Redesigning the loops of a nanobody against an HMA domain from Spirochaetota

The starting design is a nanobody of 124 residues, and its modelled position on the target is not settled: no placement is reliable enough to say which residues touch. The target is an HMA domain-containing protein from an unclassified member of the Spirochaetota, and the sequence used may be only one domain of it. HMA domains are small folds best known for binding metal ions. Every structure and every binding outcome described here is computed, not measured, and any of them may be mistaken.

Target sequence: MGHCSGCDGNCSGESCDTHSHGDCGGCEDITLTIKNFSQEAGRASLKMLSRFTAVKKSRLSGNKLLFKLASPSEITRIKSFLKDKGIQLV

Starting nanobody: QVQLVESGGGLVQPGGSLRLSCAASGFTLDDYIMGWFRQDPGKEREFVAALVVEVDETAYADSVKGRFTISRDNAKNTLYLQMNNPKPEDTAVYYCARSGGSLQDYLRGNADYWGQGTQVTVSS

Structure prediction before any mutation:
Amino acid sequence: MGHCSGCDGNCSGESCDTHSHGDCGGCEDITLTIKNFSQEAGRASLKMLSRFTAVKKSRLSGNKLLFKLASPSEITRIKSFLKDKGIQLV
Amino acid sequence: QVQLVESGGGLVQPGGSLRLSCAASGFTLDDYIMGWFRQDPGKEREFVAALVVEVDETAYADSVKGRFTISRDNAKNTLYLQMNNPKPEDTAVYYCARSGGSLQDYLRGNADYWGQGTQVTVSS
Repeated sequence: MGHCSGCDGNCSGESCDTHSHGDCGGCEDITLTIKNFSQEAGRASLKMLSRFTAVKKSRLSGNKLLFKLASPSEITRIKSFLKDKGIQLV
Repeated sequence: QVQLVESGGGLVQPGGSLRLSCAASGFTLDDYIMGWFRQDPGKEREFVAALVVEVDETAYADSVKGRFTISRDNAKNTLYLQMNNPKPEDTAVYYCARSGGSLQDYLRGNADYWGQGTQVTVSS
């Protein structure tokens, strides 16, 4: 929250009808597709994503990871991290 | 068994410094979100700082940014909170907390294990 808390930082859509946790009106919507999907890869990916400060509202839909990203420049680091941990992305 | 034991609390003057320690046993820090919360009497516990080792991330409450620093020593399996330039409003019981869940839930105060707390008093 110290970076997208209460609608500060890149989350300009804070619009102040949202609250400090989980809300990210200005965040970018990201979809990543897991190649050679398995339930284990999906769960591991969600757990890893839930640990990044810039990642909000992550979920798995089929073989797709869906999340909001508060800092667009972080997408490269996130993808690299997932790949380093054995997650294959399309 | 999981244990979290805080130490290092005490009386500090405004503008001074204090370092809190949280000795962890029964697990290694690497797989968890570790951090600090604080609570004034009669108020809700509030988030102070978190360290997510796995993804090399830290998070701080706005009220402590630039003054407090969270860190760890893996050899000692210990988490630290360096409190620089403390203010009277930093007076509270400080708790170490561990979570295996999401960072967002942690920031809301959802943790798996809590220490017993250590009192920090900032006086004028």

Residues are counted straight along each chain, not by an antibody numbering scheme. Three loops of the nanobody, CDR1, CDR2 and CDR3, normally do most of the binding, and all the changes fall in them. Each candidate is compared with the parent, the best design so far, which at first is the starting design.

The first candidate carries V55T, in the middle of CDR2. V55T was evaluated for its effect on binding to the target, and the predicted call is unfavorable. The parent stays as it was. Neither version has a dependable pose, so no contact can be blamed. Valine and threonine are close in size, but threonine swaps a methyl group for a hydroxyl, so a nonpolar side chain may be preferred here.

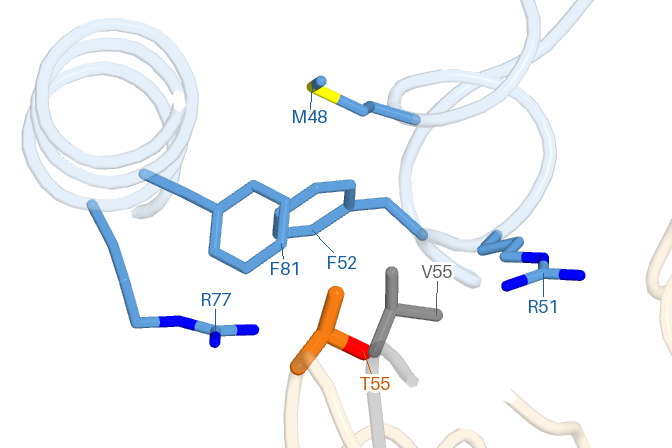
Close-up of V55T in CDR2, with the old side chain in gray, the new one in orange, and target residues M48, R51, F52, R77 and F81 in blue. Each close-up shows one of several predicted models, with close polar atoms joined by dashes; the text follows the consensus of the predictions, so the two can differ.

The next candidate has L107K, toward the far end of CDR3. Next to the parent, the L107K variant is predicted to bind the target worse, and it is set aside. The change replaces a nonpolar side chain with a long, positively charged one. With no settled pose before or after, the model does not show whether that charge meets the target or disturbs the loop itself.

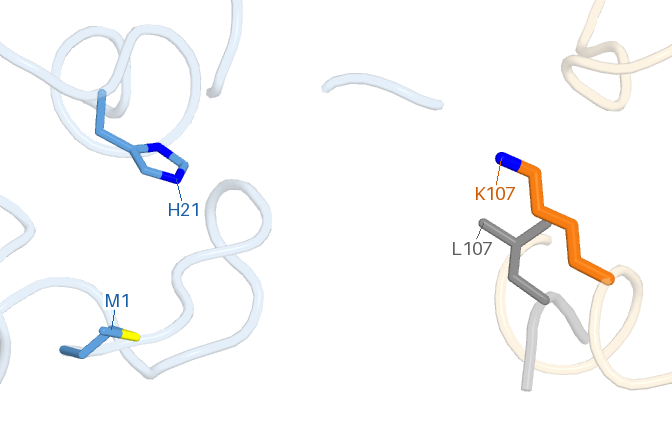
Close-up of L107K in CDR3, with target residues M1 and H21 drawn.

G101L is also in CDR3, nearer its start. G101L is likely a setback by the computed ranking, and the parent is kept. Glycine has no side chain beyond a hydrogen, while leucine is bulky and greasy. The added bulk may be hard to fit in this stretch of the loop, though the uncertain poses offer no contact to confirm it.

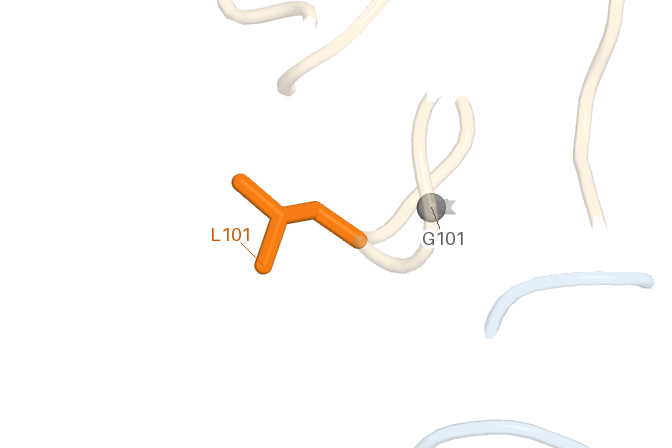
Close-up of G101L in CDR3, where no target residue is close enough to be drawn.

E57Q sits near the end of CDR2. Following E57Q, this binder is expected to bind the target less tightly, so glutamate remains in the parent. Glutamine has almost the same size and shape as glutamate but carries no charge. That makes the lost negative charge a reasonable suspect, even though no reliable contact is seen in either version.

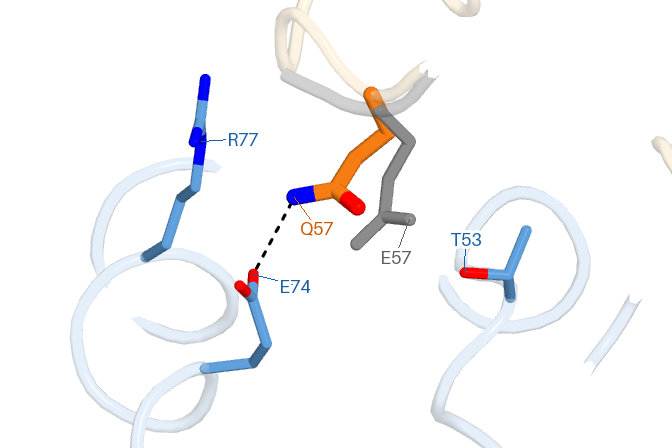
Close-up of E57Q in CDR2, the old binder laid onto the new pose, with target residues T53, E74 and R77 drawn.

Y32T is in CDR1. Looking at Y32T, the predicted binding verdict is neutral, and the parent does not change. A large aromatic ring gives way to a small polar side chain, which would usually cost something if the ring were buried against the target. The result suggests that the ring contributes little, but without a settled pose this is only an inference.

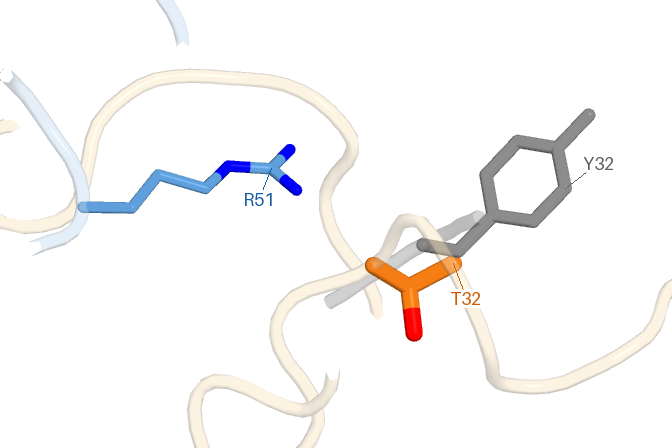
Close-up of Y32T in CDR1, with target residue R51 drawn.

V52R is at the start of CDR2. With V52R in place, binding to the target is predicted to be weaker than for the parent, which still holds valine. Arginine is much longer than valine and positively charged. Neither side chain can be assigned a contact with confidence, but a charged group may be poorly suited to a place where a compact nonpolar one sat.

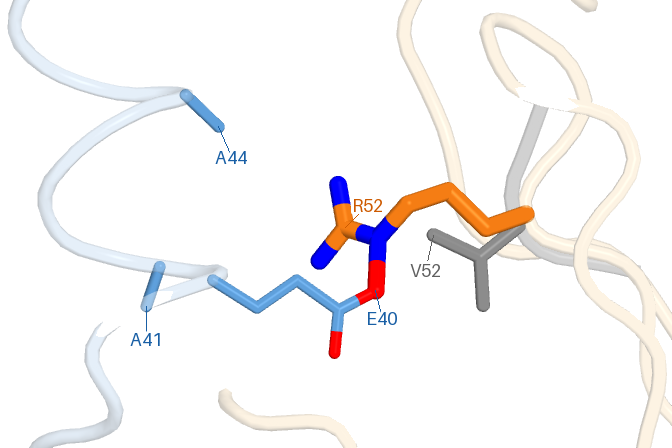
Close-up of V52R in CDR2, the old binder laid onto the new pose, with target residues E40, A41 and A44 drawn.

E57N returns to the position near the end of CDR2. E57N was evaluated for its effect on binding to the target, and the call, again a prediction, is unfavorable. The parent keeps E57. Asparagine is uncharged like glutamine, and one carbon shorter as well. Both replacements remove the negative charge and both are ranked lower, which fits a role for that charge, although the pose is still too uncertain to show its partner.

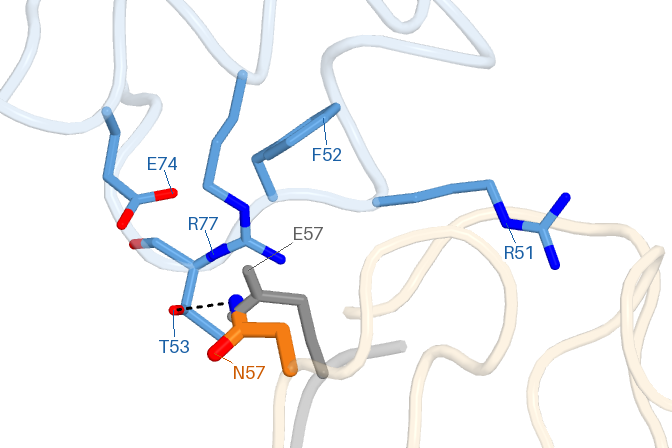
Close-up of E57N in CDR2, with target residues R51, F52, T53, E74 and R77 drawn.

V52E puts the opposite charge at the start of CDR2. Next to the parent, the V52E variant is predicted to bind the target worse, and V52 stays. Arginine and glutamate carry opposite charges, yet both are ranked below valine. The sign of the charge therefore seems to matter less than the loss of a nonpolar side chain, with the caution that no trustworthy pose supports the comparison.

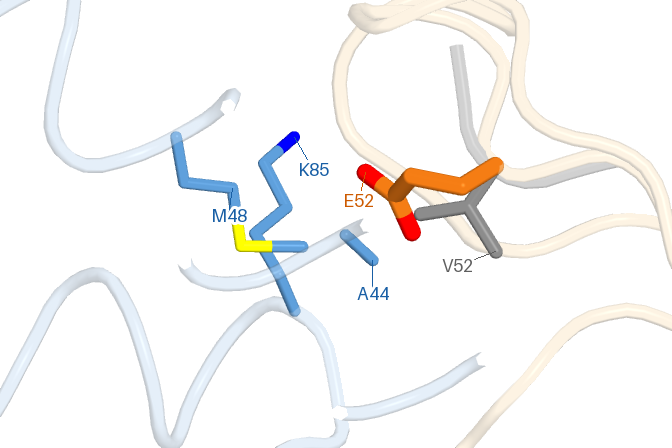
Close-up of V52E in CDR2, the old binder laid onto the new pose, with target residues A44, M48 and K85 drawn.

I33E is in CDR1. I33E is likely a setback, as far as the modelling can tell, and the parent keeps its isoleucine. A branched, nonpolar side chain is exchanged for a negatively charged one. Position 33 may need to stay out of water, against either the target or the nanobody's own loops; the unsettled poses cannot say which.

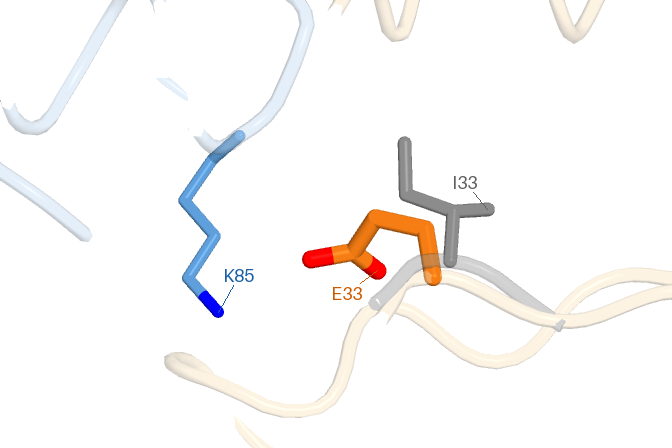
Close-up of I33E in CDR1, the old binder laid onto the new pose, with target residue K85 drawn.

V52I keeps position 52 nonpolar and adds one carbon. Following V52I, this binder is predicted to bind the target more tightly, and V52I is carried forward in the new parent. The model also settles into a dependable pose, with I52 resting against R51 of the target. The extra carbon may give the nanobody more surface to lay along the nonpolar part of that arginine's side chain. This agrees with the poorer rankings of both charged residues at the same position.

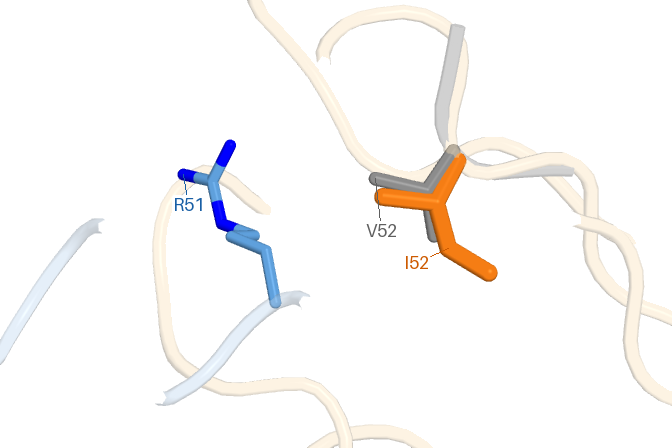
Close-up of V52I in CDR2, the old binder laid onto the new pose, with target residue R51 drawn.

V55T is now tried again, this time on the parent that contains I52. Looking at V55T, the predicted binding verdict is strongly unfavorable, and the parent keeps V55. There are now contacts to compare. In the parent, the V55 side chain lies against R51, F52 and F81 of the target, while its backbone hydrogen-bonds to R77. With threonine, the dependable pose is lost altogether. A likely reason is that threonine's hydroxyl suits this partly aromatic surface less well than valine's nonpolar side chain.

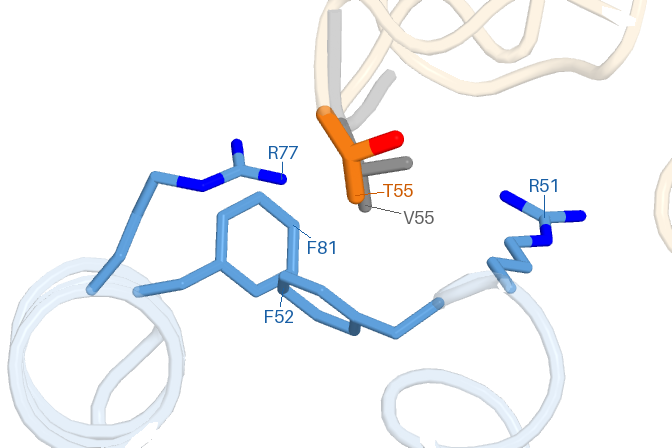
Close-up of V55T on the parent with I52, with target residues R51, F52, R77 and F81 drawn.

D31I is in CDR1. With D31I in place, binding to the target is predicted to be far weaker than for the parent, so the aspartate stays. In the parent D31 makes only slight contact with the target's R51, and the isoleucine version has no reliable pose. So light a touch does not fully explain so large a loss. Removing a negative charge from the neighborhood of a positively charged arginine may be part of it.

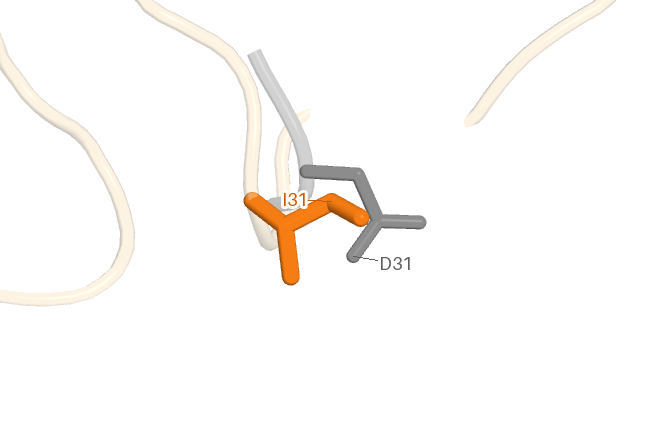
Close-up of D31I in CDR1, the variant laid onto the earlier design's pose, where no target residue is close enough to be drawn.

S102G is in the middle of CDR3. S102G was evaluated for its effect on binding to the target, and the predicted call is favorable. Glycine is carried forward, and the parent now has I52 and G102. The contacts hardly account for this: residue 102 only grazes the target's S50, before and after. Glycine is smaller and more flexible than serine, so the loop may settle more easily, but the model does not show that directly.

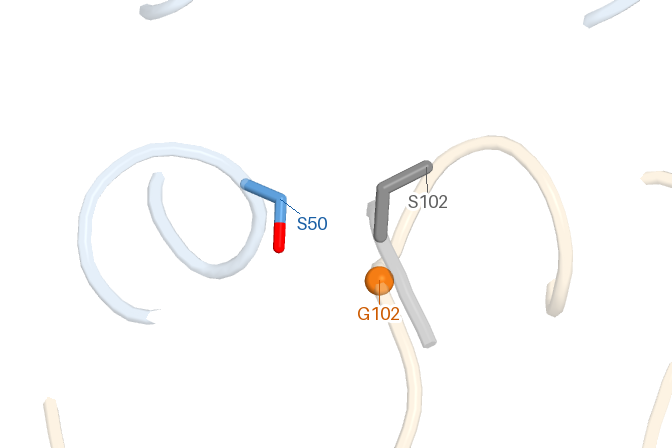
Close-up of S102G in CDR3, with target residue S50 drawn.

L103Y is the neighboring position in CDR3. Next to the parent, the L103Y variant is predicted to bind the target much better, and it becomes the new parent, with I52, G102 and Y103. Both leucine and tyrosine lie against T53 of the target, and both keep a hydrogen bond between their backbone and that of S50. What differs is that the whole pose shifts, and the neighboring Q104 now also lies against K56. Tyrosine's larger, aromatic side chain may favor this new arrangement, since the contacts of residue 103 itself look alike.

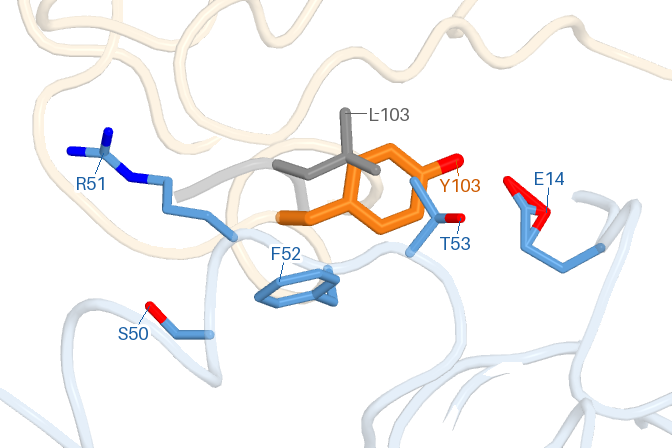
Close-up of L103Y in CDR3, with target residues E14, S50, R51, F52 and T53 drawn.

D31Y revisits CDR1 on this parent. D31Y is likely a major setback in the computed ranking, and D31 is retained. In the shifted pose, the backbone of D31 hydrogen-bonds to the target's R51; with tyrosine, no dependable pose remains. Isoleucine and tyrosine are very different side chains, but both lack aspartate's negative charge. Its loss close to R51 is a plausible shared cause, although the model shows no direct bond from the D31 side chain.

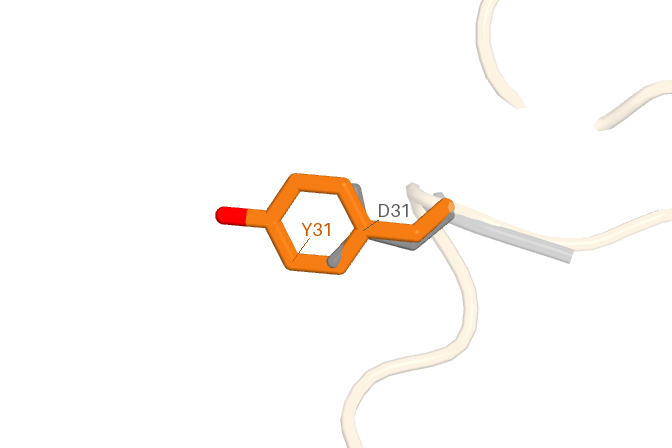
Close-up of D31Y in CDR1, the variant laid onto the earlier design's pose, where no target residue is close enough to be drawn.

Q104I is next to Y103 in CDR3. Following Q104I, this binder is predicted to bind the target far less tightly, and the glutamine stays in the parent. The Q104 side chain hydrogen-bonds to the backbone of T53 on the target and lies against K56. Isoleucine's side chain cannot form hydrogen bonds, which probably explains much of the loss. The reliable pose disappears with it.

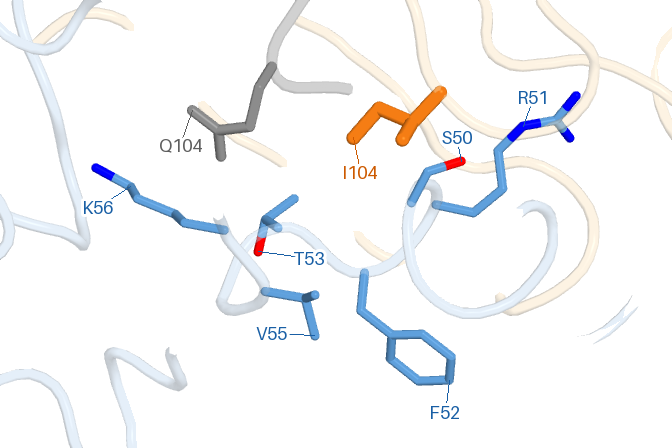
Close-up of Q104I in CDR3, the variant laid onto the earlier design's pose, with target residues S50, R51, F52, T53, V55 and K56 drawn.

G100P is near the start of CDR3. Looking at G100P, the predicted binding verdict is neutral, and the parent keeps its glycine. Proline is much more rigid than glycine, and the pose does shift. Even so, the backbone at position 100 still hydrogen-bonds to the target's R51. Keeping that bond is probably why the exchange costs little.

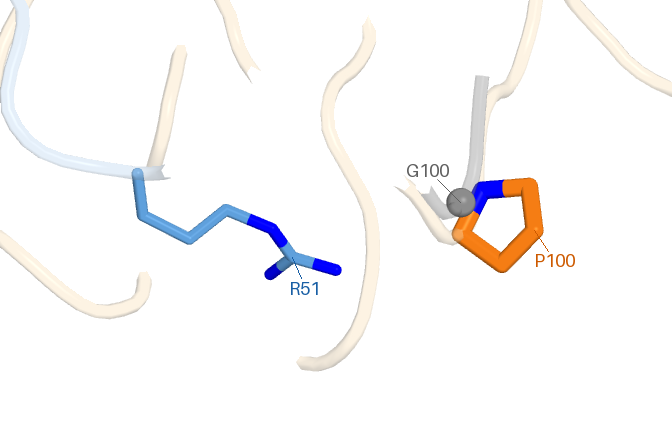
Close-up of G100P in CDR3, with target residue R51 drawn.

L107I is in the later part of CDR3. With L107I in place, binding to the target is predicted to be about the same as for the parent, which is left unchanged. Neither leucine nor isoleucine holds a lasting contact with the target. The two are equal in size and equally nonpolar, so a similar ranking is unsurprising.

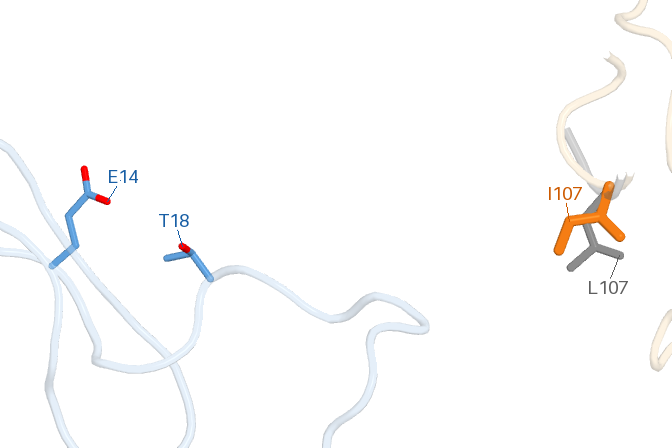
Close-up of L107I in CDR3, with target residues E14 and T18 drawn.

The best design overall is therefore the parent with V52I/S102G/L103Y, predicted to bind far better than the starting nanobody, and with a confident modelled interface.

Final design: QVQLVESGGGLVQPGGSLRLSCAASGFTLDDYIMGWFRQDPGKEREFVAALIVEVDETAYADSVKGRFTISRDNAKNTLYLQMNNPKPEDTAVYYCARSGGGYQDYLRGNADYWGQGTQVTVSS

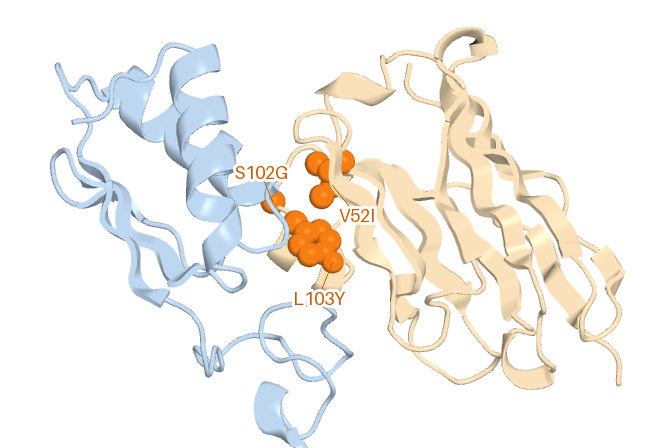
The whole final complex, with the target in pale blue, the binder in pale orange, and the side chains that differ from the start as orange spheres.

On the target, the predicted site runs along a helix that includes S50 and R51, through the loop from F52 to K56, and onto a second helix with E74, R77 and F81. R51 is the center of it. I33, I52 and V55 of the nanobody lie against it, E54 forms a salt bridge with it, and the backbones of D31, G100 and G101 hydrogen-bond to it.

For CDR2, the predictions favor nonpolar side chains at 52 and 55: isoleucine over valine at 52, with either charge ranked lower, and valine over threonine at 55. They favor a glutamate at 57, which in the final model pairs with R77 and hydrogen-bonds to T53, apparently outweighing the nearby like charge of E74. E54, which also touches F81, looks valuable, but no replacement was tried.

In CDR1, the predictions favor keeping aspartate at 31 and a nonpolar residue at 33, where only glutamate was tested; position 32 seems tolerant. In CDR3, they favor tyrosine at 103 and a side chain able to hydrogen-bond, such as glutamine, at 104. Glycine at 102 ranks better for reasons the contacts leave open. Position 100 accepts proline, while leucine at 101 is ranked lower. Position 107 tolerates a similar nonpolar residue but not lysine.

What to avoid, then, is charge at 33 or 52, loss of the negative charge at 31 or 57, and a purely nonpolar side chain at 104. The evidence from before the pose settled, which includes everything tried at 33, 57 and 101, deserves the most caution. Overall, this target appears to want a nonpolar patch and acidic side chains around R51 and R77, with a CDR3 that hydrogen-bonds along the S50 to T53 stretch.